A nanobody against a peptidase S24 family domain

The surface this nanobody covers is made of short strands and the loops around them. The strands offer mostly nonpolar side chains, while the loops carry glutamates, serines and an arginine. The target is a peptidase S24/S26A/S26B/S26C domain-containing protein from Gammaproteobacteria. All the structures here are computed, and every gain or loss of binding is a prediction, not a measurement.

Target sequence: MDLNQALIRHPSATFILIAAGESMIDAGIHPGDKLIVDRSVEAVDGKIVIAALEGELTVKRLSRKANRVQLLPANPKFKSIDITEDSEMVIWGVVMNIIHTPS

Starting nanobody: QVQLQESGGGLVQAGGSLRLSCAASGRTFSLNSMGWFRQAPGKEREFVATIDLLIGLTYYTDSVKGRFTISRDNAKNTVYLQMNSLKPDDTAVYYCAASSNTYRPLKSVSNAAYWGQGTQVTVSS

A model of the two together, with the target as the first chain:
Amino acid sequence: MDLNQALIRHPSATFILIAAGESMIDAGIHPGDKLIVDRSVEAVDGKIVIAALEGELTVKRLSRKANRVQLLPANPKFKSIDITEDSEMVIWGVVMNIIHTPS
Amino acid sequence: QVQLQESGGGLVQAGGSLRLSCAASGRTFSLNSMGWFRQAPGKEREFVATIDLLIGLTYYTDSVKGRFTISRDNAKNTVYLQMNSLKPDDTAVYYCAASSNTYRPLKSVSNAAYWGQGTQVTVSS
Repeated sequence: MDLNQALIRHPSATFILIAAGESMIDAGIHPGDKLIVDRSVEAVDGKIVIAALEGELTVKRLSRKANRVQLLPANPKFKSIDITEDSEMVIWGVVMNIIHTPS
Repeated sequence: QVQLQESGGGLVQAGGSLRLSCAASGRTFSLNSMGWFRQAPGKEREFVATIDLLIGLTYYTDSVKGRFTISRDNAKNTVYLQMNSLKPDDTAVYYCAASSNTYRPLKSVSNAAYWGQGTQVTVSS
């Protein structure tokens, strides 16, 4: 089995980003990790997503409960973000895999 | 490319309801939102409602809040606009739009990448 078959479900809808922050450390995402992101996967409650929020890229866990949408960090040093009708958010896709290169 | 096909327009009395549909075909995986705009005679095309295709977050222009509901069926690549309590002022050509913009949600004409041909909605008093 090659790595593409193991990790990529929808090649034409999948791309890779490099993580650059610490807001998701408790979810196992460290700066420098490669994130495999799939645009064809529905972003349901609990998924880790890539979002452009107010023009800034971020990696967060999506919380969608009742009528409340939030982007949650996995790091107690960071604040949750409420998404309202006034927010400017575009979801890029769902993080399917985290590739950490050991040092 | 993406093609959009609207349906469901027509003539309805004030206070009535209509449901518009917009089916997307082609390279639909590149889309992040779909929505509805409308254009009354002599006026600019204006935003009505949009839905994010990945999480289902919805946005509405103020004049339709509480009366119109946008929804999606991702399996069919289709969005719907349920229009209730229709008023003569809602009379317009309704256009389906779709966006692949990675930073701006589909709330303005300039953010749309694809357009349908439009469907007429006429609300009589």

Numbering runs sequentially along each chain, without an antibody numbering scheme. At the start, the nanobody's CDR1 lies by target Ala13 and Arg39, CDR2 reaches target Ala43, Leu62 and Ile91, and CDR3 covers target Glu88 and Trp92. Each trial makes one mutation in the nanobody and is compared with the working design, the best version up to that point.

The first trial changes phenylalanine 29 to isoleucine in CDR1, where the ring rests against target Ala13. The mutation is predicted to stabilize the complex, and it enters the working design. Ile29 keeps the Ala13 contact and makes a backbone hydrogen bond to target Arg39, while the neighboring Ser30 loses its own. The smaller side chain may let the loop settle more comfortably.

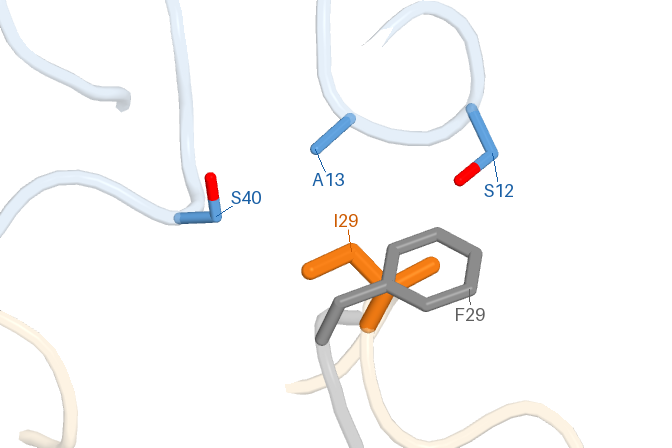
Phenylalanine 29 to isoleucine, with the old side chain in gray, the new one in orange and target Ser12, Ala13 and Ser40 in blue. Each close-up shows one of several predicted models, with close polar atoms joined by dashes; a bond that most other predictions lack is treated as absent in the text.

Next comes isoleucine 55 to leucine in CDR2. The isoleucine sits against target Leu62, Arg64 and Ile91, and its backbone hydrogen bonds to Arg64. Predicted binding diminishes sharply. The variant cannot be placed reliably on the target, so its contacts are unknown. Since the two side chains are isomers, shape is the likely issue.

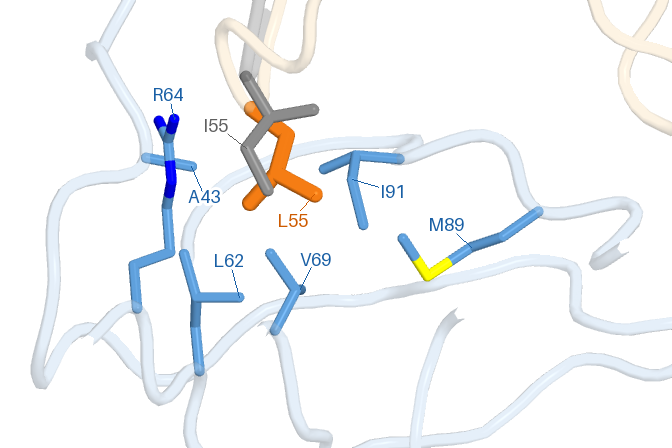
Isoleucine 55 to leucine, with target Leu62, Arg64 and Ile91.

Isoleucine 55 to tryptophan puts an indole at that same spot beside target Leu62, Arg64 and Ile91. This is predicted to destabilize the complex severely, and again no dependable binding mode emerges. A site that rejects leucine probably has little room for a large, rigid ring.

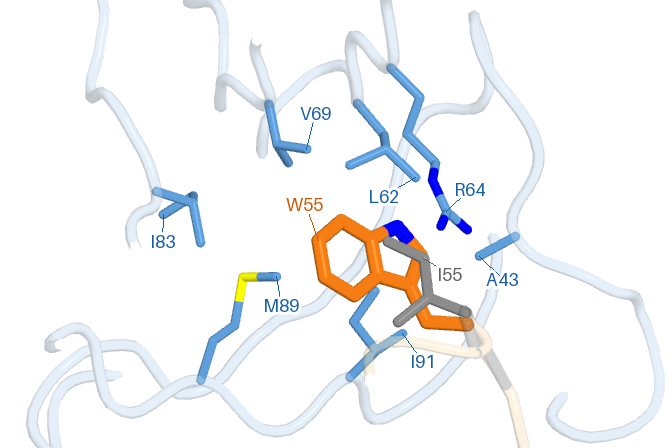
Isoleucine 55 to tryptophan, with target Leu62, Arg64, Ile83 and Ile91.

In CDR3, the following trial takes lysine 107 to arginine. The lysine donates a hydrogen bond to the backbone of target Glu85. The change is predicted to boost binding and is carried forward. Arg107 reaches the backbone of target Ser87 as well as Glu85, plausibly because a guanidinium group can bridge carbonyls along this acidic loop more easily than an amine can.

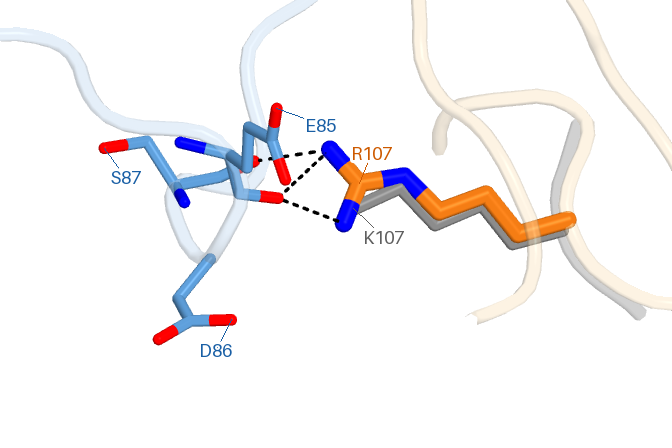
Lysine 107 to arginine, with target Glu85, Asp86 and Ser87.

Leucine 31 to phenylalanine alters a CDR1 residue whose backbone hydrogen bonds to target Arg39. The complex is predicted to be strongly destabilized, and the nanobody's position becomes uncertain. A backbone contact does not explain this side chain preference, though the ring might distort the loop.

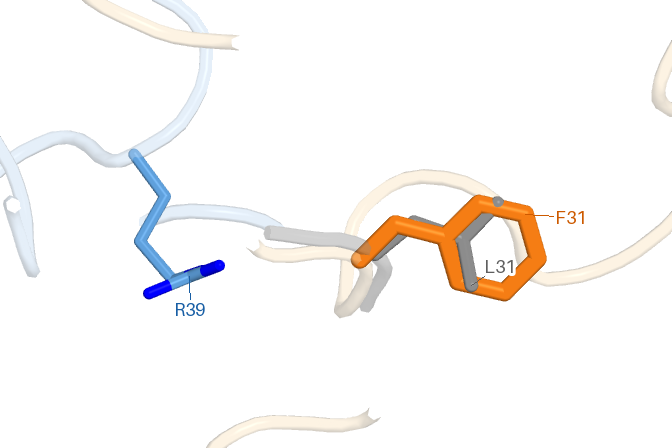
Leucine 31 to phenylalanine, with target Arg39.

Proline 105 to isoleucine replaces a CDR3 residue lying against target Glu88. The prediction is for greatly diminished binding, with no trustworthy arrangement of the two chains. Proline restricts the backbone, so it may be holding CDR3 in the shape that fits this surface.

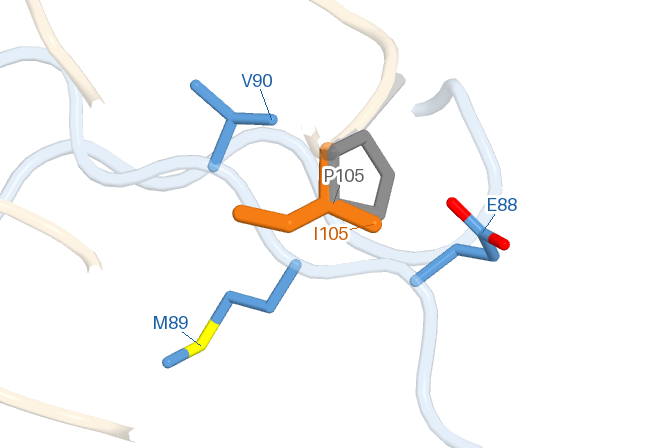
Proline 105 to isoleucine, with target Glu88, Met89 and Val90.

Back in CDR2, the mutation is tyrosine 59 to aspartate, at a ring that leans on target Glu85. It is predicted to destabilize the complex badly, and the model finds no convincing placement. Aspartate gives up the ring's broad surface and would bring negative charge to an already acidic loop.

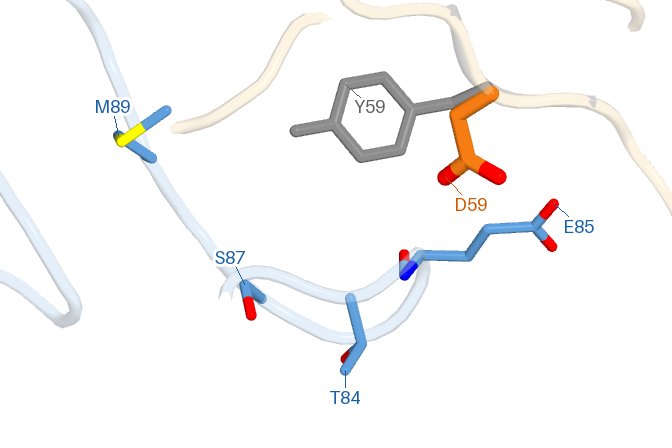
Tyrosine 59 to aspartate, laid onto the earlier design's pose, with target Glu85, Ser87 and Met89.

Tyrosine 59 to leucine puts a neutral, aliphatic side chain in place of the same ring beside target Glu85. Here too predicted binding is much diminished and the pose is unreliable. Charge repulsion therefore cannot account for both results. The position seems to need something particular to tyrosine, whether its reach, its flat ring or its hydroxyl.

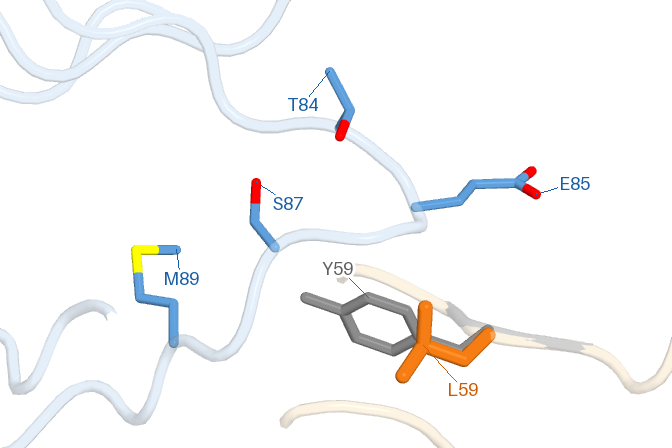
Tyrosine 59 to leucine, laid onto the earlier design's pose, with target Glu85, Ser87 and Met89.

The next trial is leucine 54 to phenylalanine. This CDR2 leucine touches target Arg39 and Ile91 and shares a main-chain hydrogen bond with target Ala43. The swap is predicted to diminish binding, and the leucine stays. Phe54 keeps the Arg39 and Ile91 contacts and adds target Gly93, but the bond to Ala43 is gone. The ring probably nudges the backbone away, at a cost the extra contact does not repay.

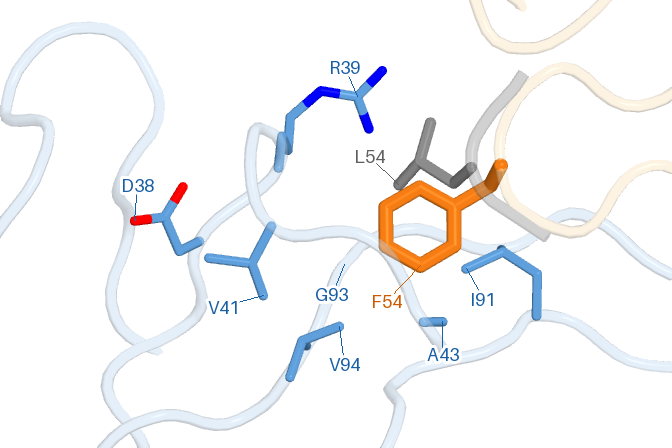
Leucine 54 to phenylalanine, with target Arg39, Ala43, Ile91 and Gly93.

Glycine 56 to leucine adds a side chain where CDR2 only grazes target Arg64. A large destabilization of the complex is predicted. Leu56 merely brushes target Glu42, so the contacts say little about why. Glycine can adopt backbone angles that strain other residues, and this turn may depend on that freedom.

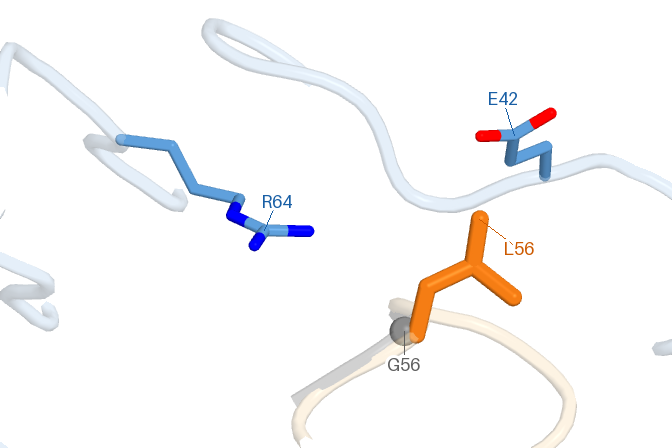
Glycine 56 to leucine, with target Glu42 and Arg64.

One residue along, leucine 57 to arginine changes a nanobody side chain that rests on target Val69. This is predicted to diminish binding heavily, leaving the docking in doubt. Arginine would put a charge against a nonpolar patch, with target Arg64 close by.

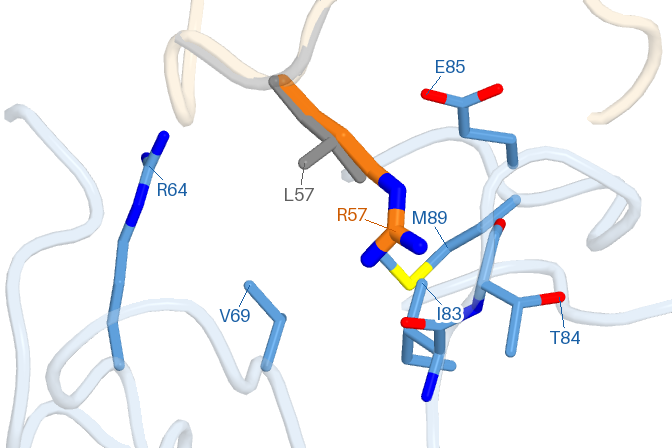
Leucine 57 to arginine, laid onto the earlier design's pose, with target Arg64, Val69, Ile83 and Met89.

Isoleucine 55 to leucine now returns, this time with Arg107 in the working design. The isoleucine contacts target Ala43, Leu62 and Ile91, and its backbone still bonds to target Arg64. Once more the complex is predicted to be greatly destabilized, without a credible pose. The preference for isoleucine's shape apparently holds in both backgrounds.

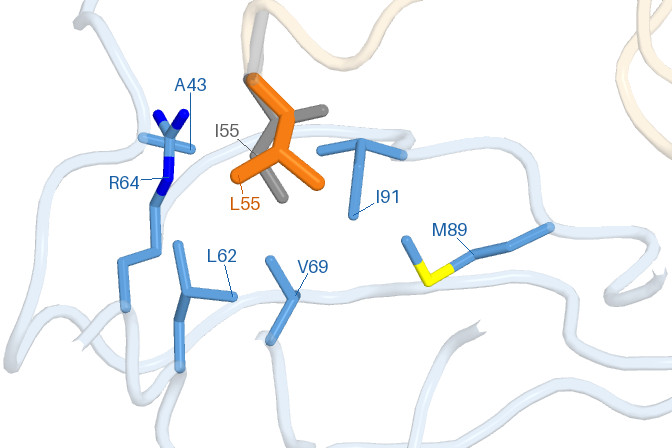
Isoleucine 55 to leucine, with target Ala43, Leu62, Arg64 and Ile91.

Leucine 57 to aspartate places a short, acidic side chain where the nanobody meets target Val69. Predicted binding diminishes steeply, and no settled orientation is found. With both signs of charge faring poorly, the likelier problem is the loss of a well-fitted nonpolar contact.

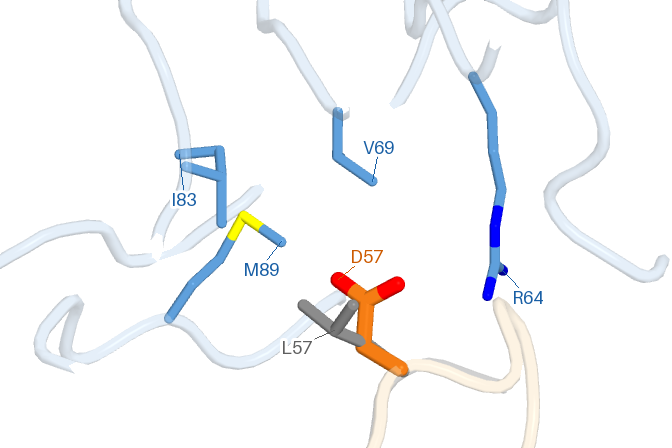
Leucine 57 to aspartate, laid onto the earlier design's pose, with target Arg64, Val69, Ile83 and Met89.

Leucine 57 to phenylalanine keeps the side chain facing target Val69 nonpolar but enlarges it. The mutation is predicted to destabilize the complex by a wide margin, and the binding mode is again unresolved. Hydrophobicity alone does not seem to suffice, and size or shape probably matters too.

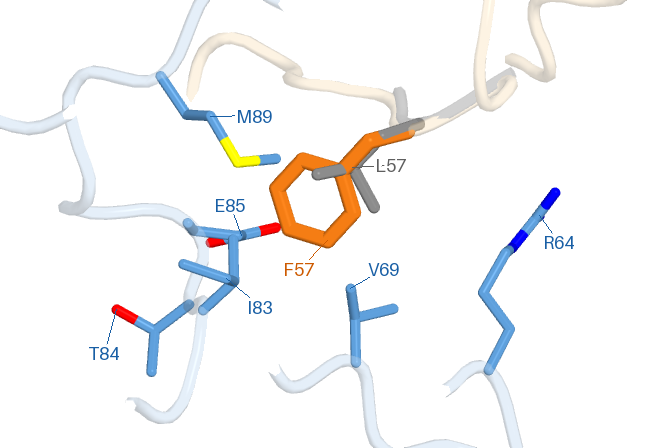
Leucine 57 to phenylalanine, with target Val69, Ile83 and Met89.

In CDR3, arginine 104 to lysine alters the partner in a salt bridge with target Glu88. Predicted binding is essentially unchanged, and the working design keeps its arginine. Lys104 forms the same bridge, which suggests that either positive side chain can serve here.

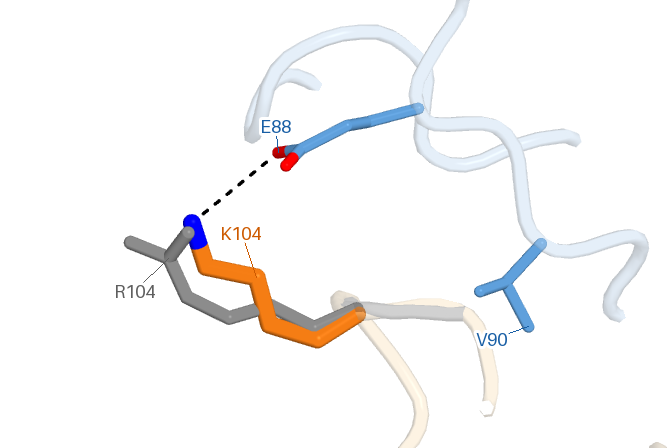
Arginine 104 to lysine, with target Glu88 and Val90.

Threonine 102 to proline affects a CDR3 residue that lies against target Trp92 and hydrogen bonds to it through the backbone. The change is predicted to destabilize the complex and is set aside. Pro102 retains both interactions, so the contacts do not explain the loss. Strain within the loop is one possibility.

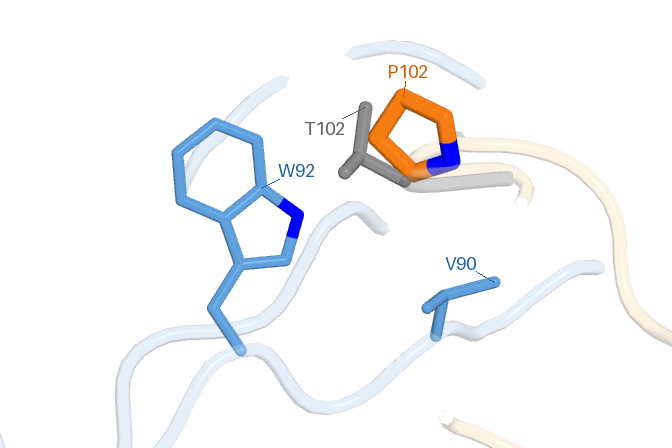
Threonine 102 to proline, with target Val90 and Trp92.

Aspartate 52 to isoleucine replaces a CDR2 carboxylate in only glancing contact with target Val90 and Ile91. This is predicted to boost binding, and Ile52 joins the working design. It settles against Val90, and the interface shifts around it. Nanobody Tyr59 leaves target Glu85 to hydrogen bond with the backbone of target Ser87 and Met89, and Ile29 gains contact with target Arg39. Meanwhile Leu31 loses its bond to Arg39, and Ile55 its contact with target Ala43. The likely benefit is that a nonpolar side chain now faces a nonpolar strand, where a charge would be costly to bury.

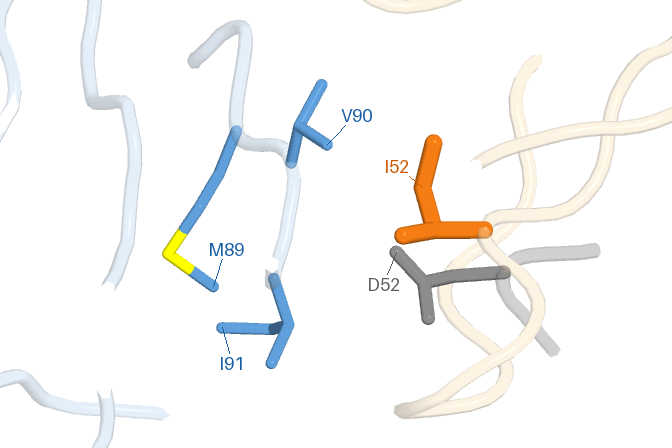
Aspartate 52 to isoleucine, with target Met89, Val90 and Ile91.

Leucine 57 to alanine trims a nanobody side chain that now only skims target Val69, Ile83 and Met89. Binding is predicted to diminish greatly. Ala57 makes no lasting contact with the target, although nanobody Ile55 gains one with target Arg64. Together with the other substitutions here, this suggests that leucine fills a space, or supports CDR2, in a way its light contacts understate.

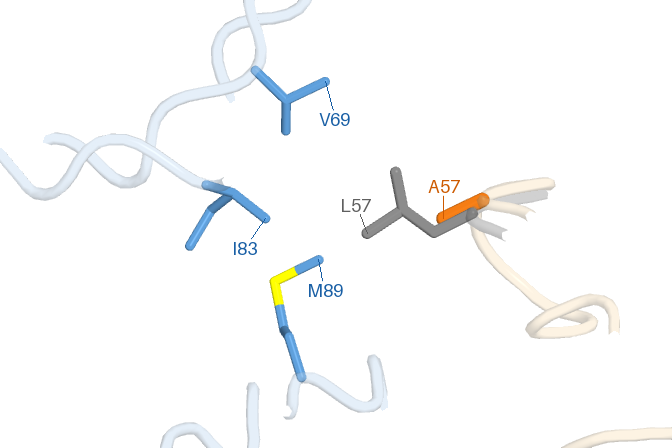
Leucine 57 to alanine, with target Val69, Ile83 and Met89.

Isoleucine 55 to tyrosine brings a phenol ring to the position that touches target Leu62 and Ile91 and bonds through its backbone to target Arg64. The complex is predicted to be severely destabilized, and the variant has no well-defined place on the target. As with leucine and tryptophan, the side chain probably cannot match the fit of a compact, beta-branched residue.

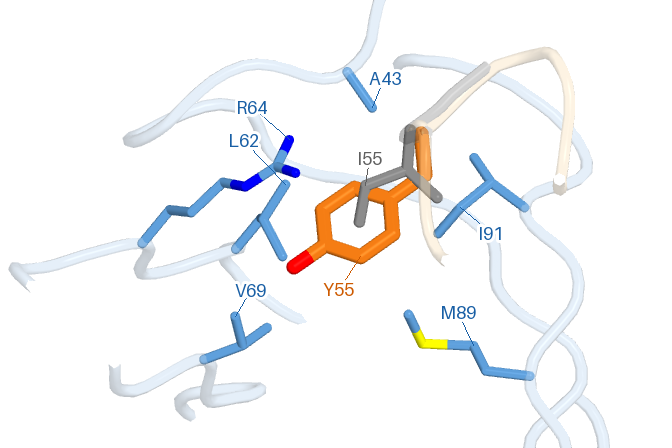
Isoleucine 55 to tyrosine, with target Leu62, Arg64 and Ile91.

The best design overall combines phenylalanine 29 to isoleucine, lysine 107 to arginine and aspartate 52 to isoleucine. It is predicted to boost binding greatly over the starting nanobody, and its interface is modelled with confidence.

Final nanobody: QVQLQESGGGLVQAGGSLRLSCAASGRTISLNSMGWFRQAPGKEREFVATIILLIGLTYYTDSVKGRFTISRDNAKNTVYLQMNSLKPDDTAVYYCAASSNTYRPLRSVSNAAYWGQGTQVTVSS

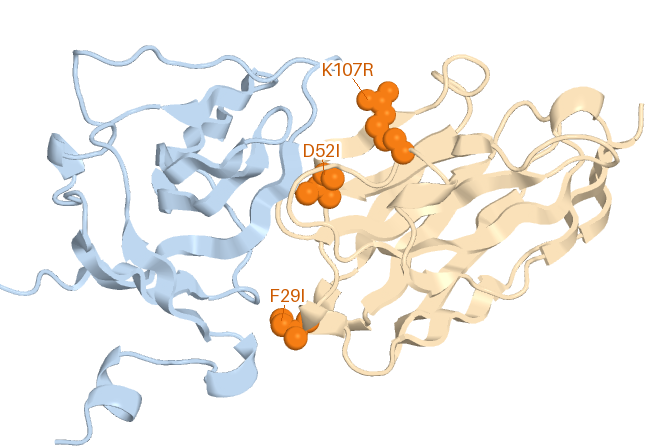
The whole final complex, with the target in pale blue, the nanobody in pale orange and the side chains that differ from the start as orange spheres.

For this target, the predictions favor closely fitted aliphatic side chains over the nonpolar strands. In the nanobody, that means Ile52 on target Val90, Leu54 on target Ile91 with its main chain bonded to target Ala43, Ile55 between target Leu62 and Ile91, and Leu57 near target Val69. In CDR1, isoleucine is preferred to phenylalanine at position 29, beside target Ala13, Arg39 and Ser40.

Around that center, the predictions favor positive charge and hydrogen bond donors facing the acidic loops. In the final model, nanobody Arg104 and Arg107 both form salt bridges with target Glu88. Lysine does about as well at 104, while arginine is preferred at 107. Nanobody Tyr59 bonds to the backbone of target Ser87 and Met89. Framework Lys65 and Arg72 pair with target Glu85 and Glu42, and CDR3's Tyr103 covers target Gly55 and Leu57, though none of these nanobody residues is tested by mutation.

The changes to avoid, as far as the predictions go, are aromatic rings at nanobody positions 31, 54, 55 and 57, charge at 57, and aspartate at 52 or 59. Even leucine is a poor substitute at 55 or 59, as is alanine at 57. Gly56, Thr102 and Pro105 are best kept, probably because they preserve the loop shapes that bring the other side chains to the target.